# Designing a minibinder against a RelE/ParE family toxin

The target was a type II toxin-antitoxin system RelE/ParE family toxin from Pseudomonadota.

Target sequence: MPRVDLTHDADDDLEKIFDHLARFDAKNAAAKVREIHRELSVLAQSPMIGRPLSGDIRELLIGKRPHGYTARYRYTRGGIVLILSIRSQRQG

Starting binder sequence: MAEFMRSFVAKDGVLVLRLIKYRVDEDGNAVRRRVSVVLNIKGLSKDEKKSLLVKAFTFMYNELKQTGEPDEAEIEEIADSIVDSL

The predicted pose of the binder on its target:
């Protein structure tokens, strides 16, 4: 069965997102992380839904501005979708 | 669809694993827990790498679980997928 795993960089990105949101509202921070995780989990069944960027890297848009995120990932041997980065669409 | 997220990186015969859990506690606070394991996999066969990964994830899930845990078959699937990706 396909798996979705994070690189350490992507895990670090998600921690920063969580910490930033948690300063304002713990429930919102937890809910947003669960939303991101749920959206990423779709890639296990449909790894090609992200738009191609360069080489074997694809991009998935999660949510909408100003609260949206962009995940960059690749589909590796062994059936792993490897999440490379998670960035705010706000770019701030 | 577990509450857990996995992260790994492999470099120069070293495999670093992270298992992360996000939740809201009874007081409404956002909580993030992470457990890390470092494995030396240099020179190991695929079977040896799998054995280490199974032990590592078994340990990490036990450290973070507060309810049921992934069963042994799920842990073996996770280990197989990671070995095949290396």

All structures and changes in binding were predicted by computation, and none was confirmed by measurement.

## The binder's strands and the target's N-terminal region

Applied to the starting binder, Arg6 to Phe was predicted to be highly detrimental to binding. Arg6, on the first strand, had formed a salt bridge with target Asp5 and paired its backbone with target Leu6. With Phe, no reliable complex emerged. The bridge probably outweighed any repulsion from nearby target Arg3.

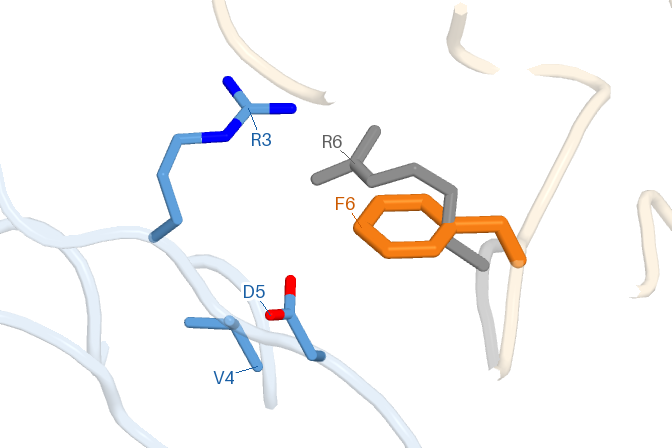
Arg6 to Phe, with the old side chain gray, the new one orange, and target Arg3, Val4 and Asp5 blue. These views use one predicted model apiece and draw its polar contacts as dashes; the description keeps to bonds found in a majority of the models.

The Val31 to Ile substitution was computed to be neutral for binding. Either side chain at this third-strand position only grazed target Phe18, so the extra carbon apparently added little. Val31 stayed.

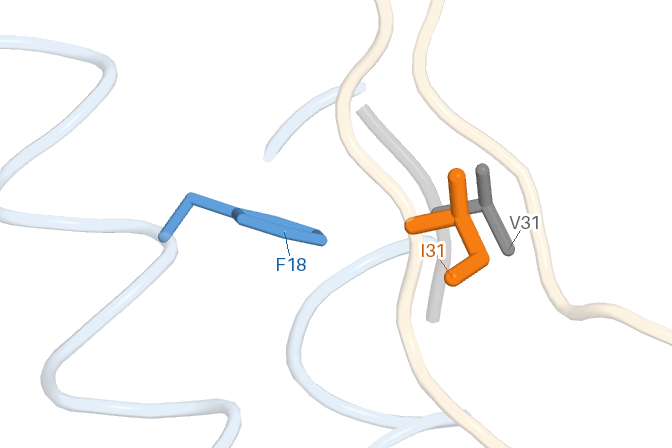
Val31 to Ile beside target Phe18.

Against the target, the Val9 to Ile design was predicted to perform worse than the start. Both residues rested against target His8, while binder Ser81 lost contact with target Ile80. The local contacts did not explain the decline.

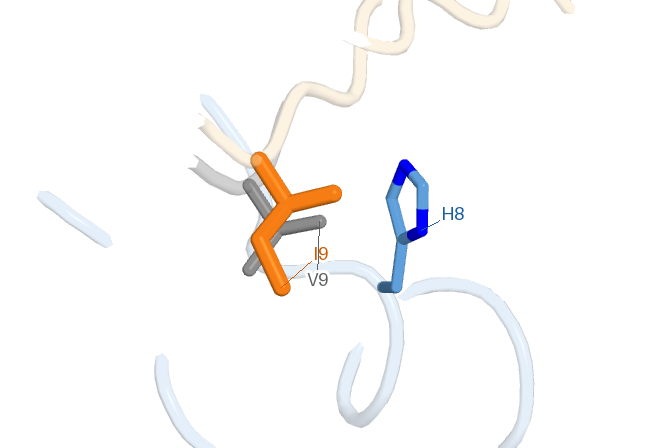
Val9 to Ile beside target His8.

Applied together, Arg6 to Asp and Arg34 to Thr were predicted to be very damaging to binding. The arginines had formed salt bridges with target Asp5 and Asp11, respectively, and the new binder could not be placed reliably. Asp6 may also have repelled target Asp5, but the substitutions' effects could not be separated.

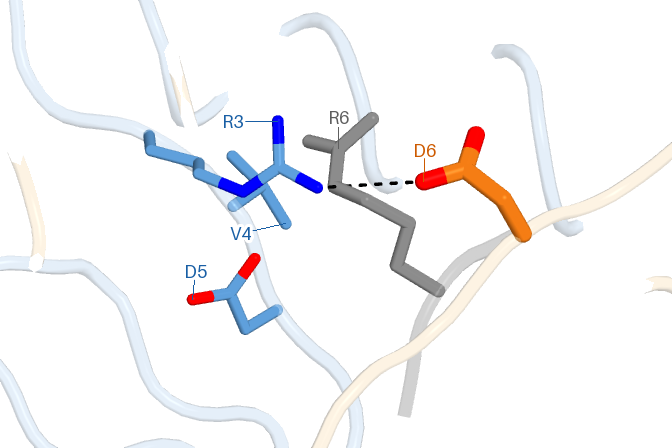
Arg6 to Asp near target Arg3, Val4 and Asp5.

Changing Phe4 to Thr and Tyr22 to Met severely hurt predicted binding. Phe4 had only brushed target His37, whereas Tyr22, on the second strand, had covered a hydrophobic patch of target Leu14, Phe18 and Val33. The complex became uncertain. Losing the tyrosine ring was a plausible cause, though it was never tested alone.

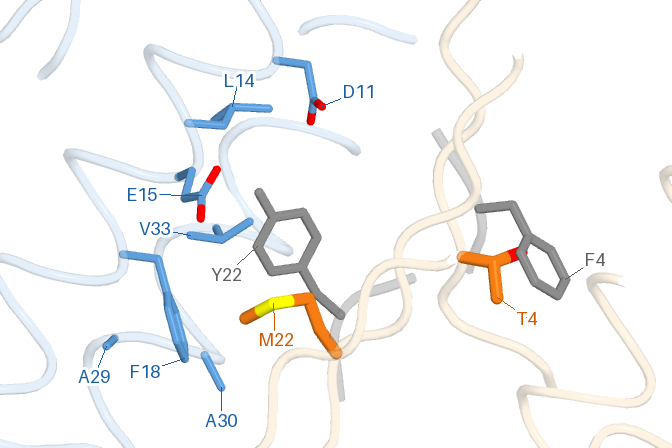
Tyr22 to Met and Phe4 to Thr, with target residues including Leu14, Phe18 and Val33.

The design with Val16 to Thr and Ser81 to Glu was expected to bind less well than the start. Thr16 still lay against target His8 but lost the backbone hydrogen bond to it. On the binder's second helix, position 81 traded contact with target Ile80 for a salt bridge with target Arg3, while binder Phe8 left target Leu82. The gains apparently fell short of the losses.

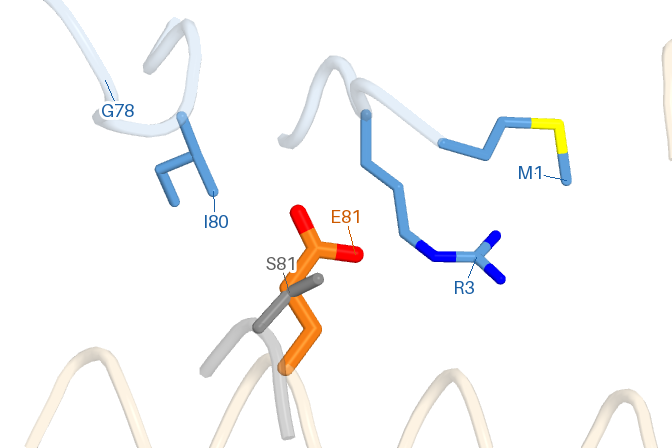
Ser81 to Glu near target Met1, Arg3, Gly78 and Ile80.

On its own, Arg6 to Ser was predicted to be strongly detrimental to binding, and again no dependable complex formed. An aromatic and a small polar replacement had now fared alike, suggesting that arginine's long, positive side chain was needed opposite target Asp5. The start remained the best design so far.

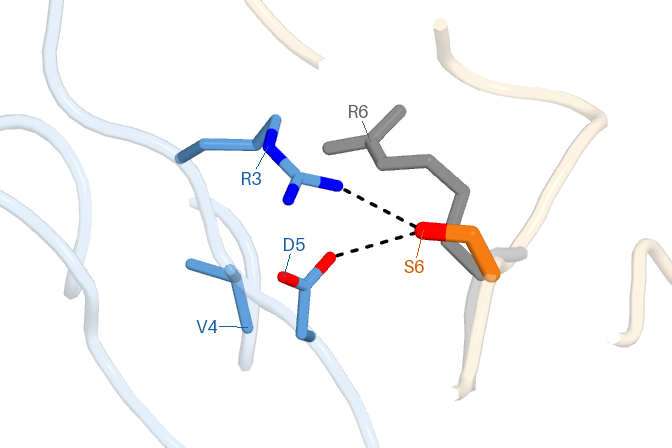
Arg6 to Ser near target Arg3, Val4 and Asp5.

## Around the target's helical face

Changing Glu3 to Val and Asp84 to Glu helped predicted binding, and both were carried forward. Glu3 had made no lasting contact, but Val3 settled against target Val33, Arg34 and His37. Position 84 lost only a glancing contact with target Arg77 and Gly78. Valine suits strands and offers nonpolar surface, which may have helped, although neither substitution was isolated.

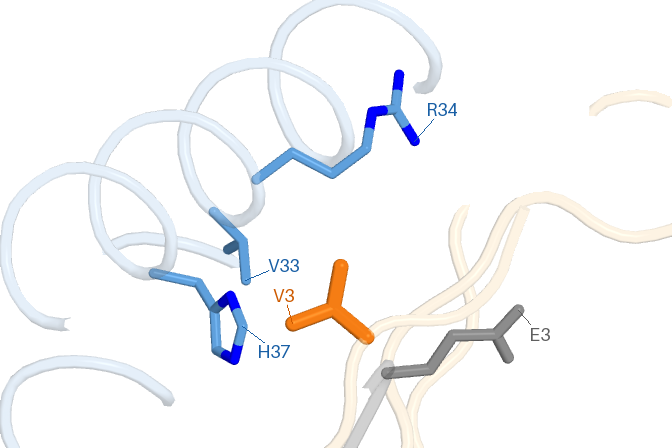
Glu3 to Val beside target Val33, Arg34 and His37.

Against the target, the Arg18 to Met design was predicted to perform worse than the best design so far. Met preserved this second-strand position's contact with target His8 and touched Asp11, but could not replace the salt bridges to target Asp11 and Asp12. This acidic patch seemed to reward charge beyond simple packing.

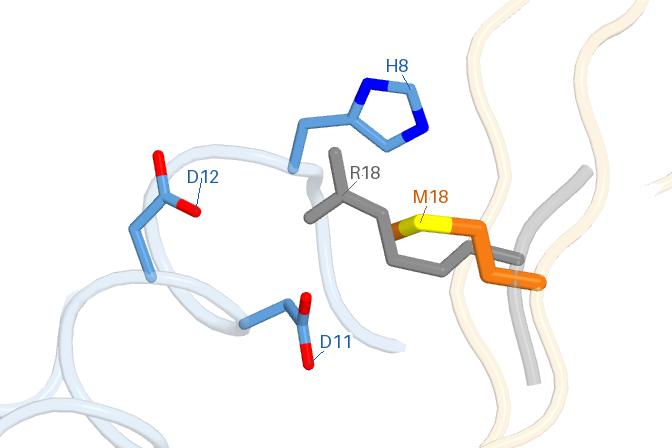
Arg18 to Met near target His8, Asp11 and Asp12.

Applied to the best design so far, Arg32 to Val was predicted to be highly detrimental to binding. From the third strand, Arg32 had lain against target Phe18 and formed salt bridges with target Glu15 and Asp19. Valine offered neither the reach nor the charge, which probably explained why no convincing complex appeared.

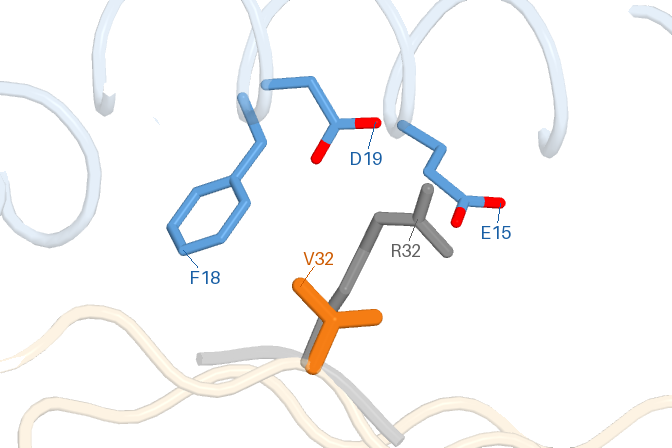
Arg32 to Val near target Glu15, Phe18 and Asp19.

The Glu74 to Asp substitution was neutral for modelled binding and was not kept. Neither acid at this second-helix position consistently touched the target, so shortening it presumably mattered little.

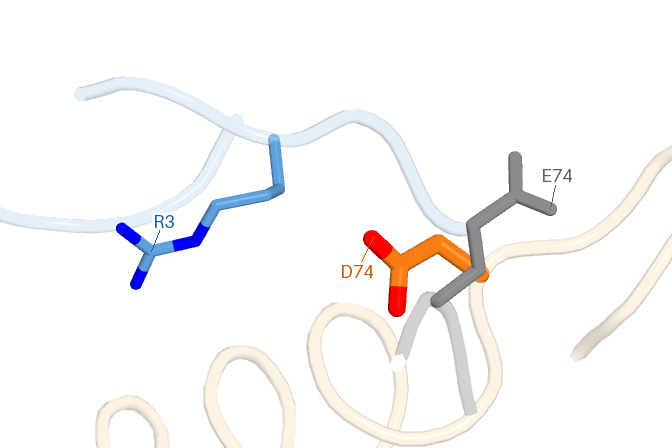
Glu74 to Asp, shown with target Arg3.

The Ile20 to Val design was predicted to outperform the best design so far, and replaced it. Ile20 had pressed against target Asp11 and Glu15, which the smaller Val only skimmed. Target Asp11 gained a salt bridge with binder Arg34 and lost a hydrogen bond with binder Ser7. Trimming a nonpolar group among these acids may have made room for a charged partner.

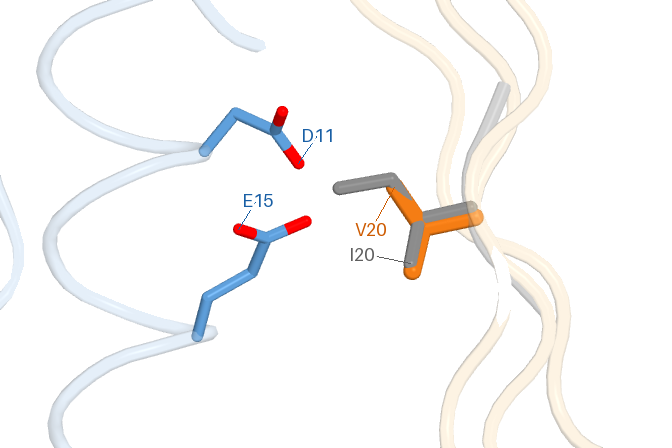
Ile20 to Val beside target Asp11 and Glu15.

## His8, the target's first strand and neighbouring surfaces

Applied to this new binder, Val16 to Asp was predicted to benefit binding and was retained. Unlike the earlier Thr, Asp kept both the packing and the backbone hydrogen bond with target His8. Binder Arg6 also gained a hydrogen bond to the backbone of target Val4. An acid can suit a neighbouring histidine, but the unchanged local contacts left the cause unclear.

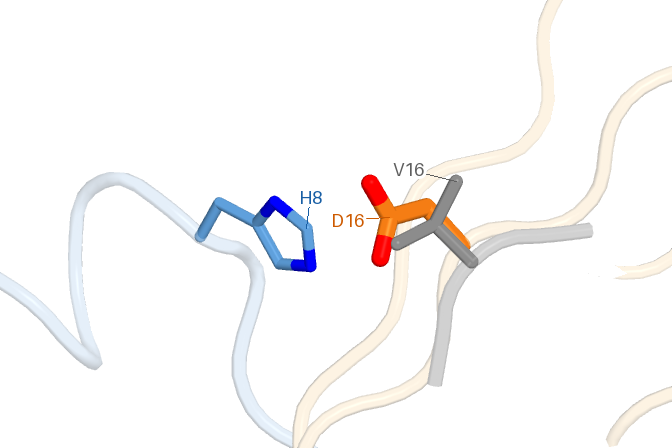
Val16 to Asp beside target His8.

The Ser7 to Ala substitution badly hurt computed binding. Ser7 had nestled against target Leu6 and Asp11, whereas Ala made no stable contact. The binder shifted, and its Val3 left target Val33, Arg34 and His37. The hydroxyl may have helped seat the first strand, although it had no steady hydrogen bond to the target just before this substitution.

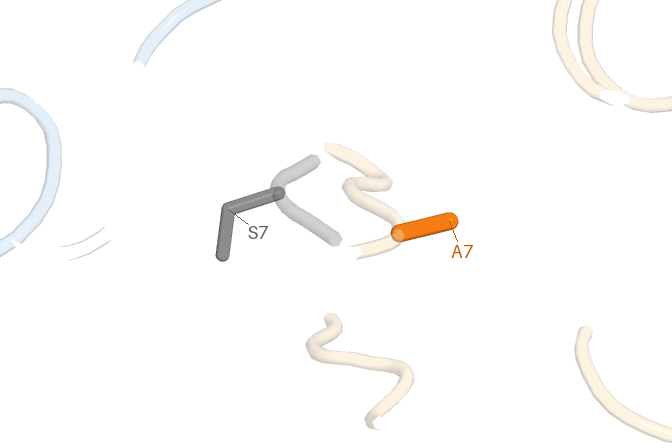
Ser7 to Ala, with the old binder laid onto the new pose and no target residue close enough to draw.

Against the target, the design with Met1 to Glu and Phe8 to Lys was predicted to perform better, and became the best design so far. Met1 had only grazed target Arg34, while Glu1 made a backbone hydrogen bond to it. Lys8 gave up Phe's contacts with target Ile80 and Leu82 for a salt bridge with target Asp5, keeping the backbone pairing with target Leu6. Either substitution could have supplied the gain.

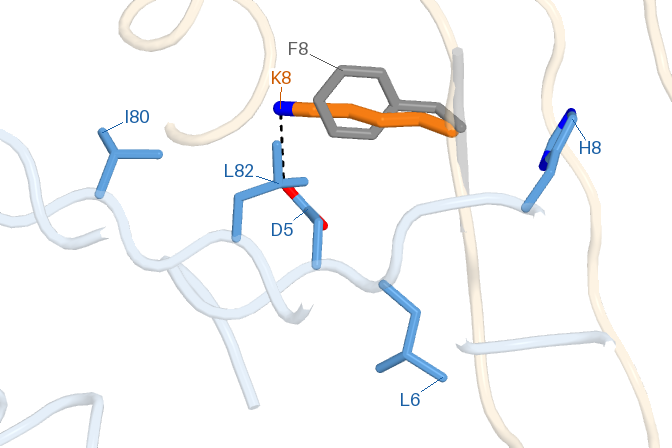
Phe8 to Lys among target Asp5, Leu6, His8, Ile80 and Leu82.

Introduced together, Gly28 to Leu and Ser81 to Glu were predicted to be very detrimental to binding. Position 28 remained at the fringe, near target Ala26. Glu81 replaced a hydrogen bond to the backbone of target Arg3 with a salt bridge to its side chain, and binder Arg6 lost hydrogen bonds to target Met1 and Val4. Glu81 had now accompanied two setbacks, but never alone, and replacing glycine might also have strained the binder.

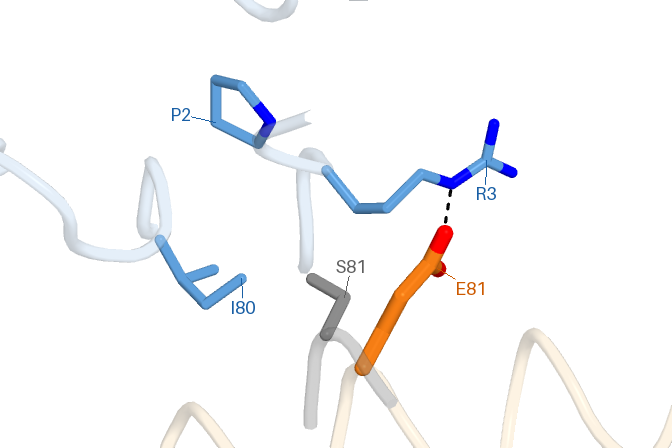
Ser81 to Glu near target Pro2, Arg3 and Ile80.

Changing Met5 to Gln and Arg32 to Val greatly hurt predicted binding. Met5 had packed against target Leu6, Leu14 and His37, whereas the polar Gln only paired its backbone with Leu6. Val32 still touched target Phe18 but lost the bridges to Glu15 and Asp19, and the binder moved. Since Val32 had already been damaging alone, Gln5's share was uncertain.

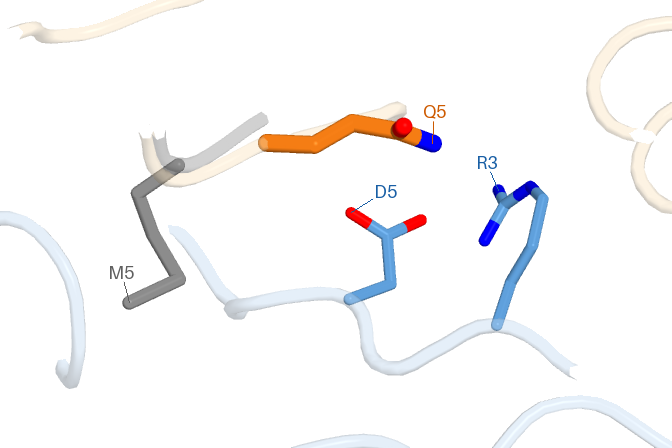
Met5 to Gln near target Arg3 and Asp5, with the old binder laid onto the new pose.

## The whole interface

The best design overall combined Met1 to Glu, Glu3 to Val, Phe8 to Lys, Val16 to Asp, Ile20 to Val and Asp84 to Glu. It was predicted to bind far better than the start, with a confidently modelled interface.

Final binder sequence: EAVFMRSKVAKDGVLDLRLVKYRVDEDGNAVRRRVSVVLNIKGLSKDEKKSLLVKAFTFMYNELKQTGEPDEAEIEEIADSIVESL

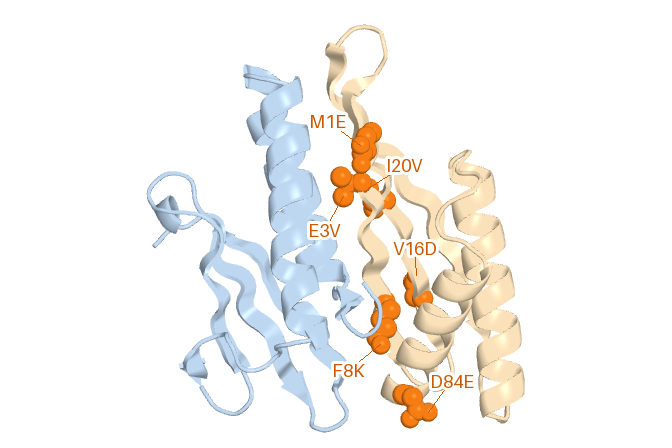
The final complex, with the target pale blue, the binder pale orange and side chains differing from the start as orange spheres.

The predictions favored a binder whose first strand paired with the backbone of target Leu6, with Arg6 and Lys8 facing target Asp5 and a small, polar Ser7 between them. They also favored long, positive side chains at binder positions 18, 32 and probably 34, opposite target Asp11, Asp12, Glu15 and Asp19. Binder Val3, Met5 and Tyr22 supplied nonpolar packing around target Leu14, Phe18 and Val33, although each was varied only alongside another substitution. Asp was preferred at binder position 16, beside target His8, and a compact Val at position 20.

The predictions argued against removing the interface arginines or the Ser7 hydroxyl, against the bulkier Ile at binder positions 9 and 20, and, less certainly, against Glu at position 81.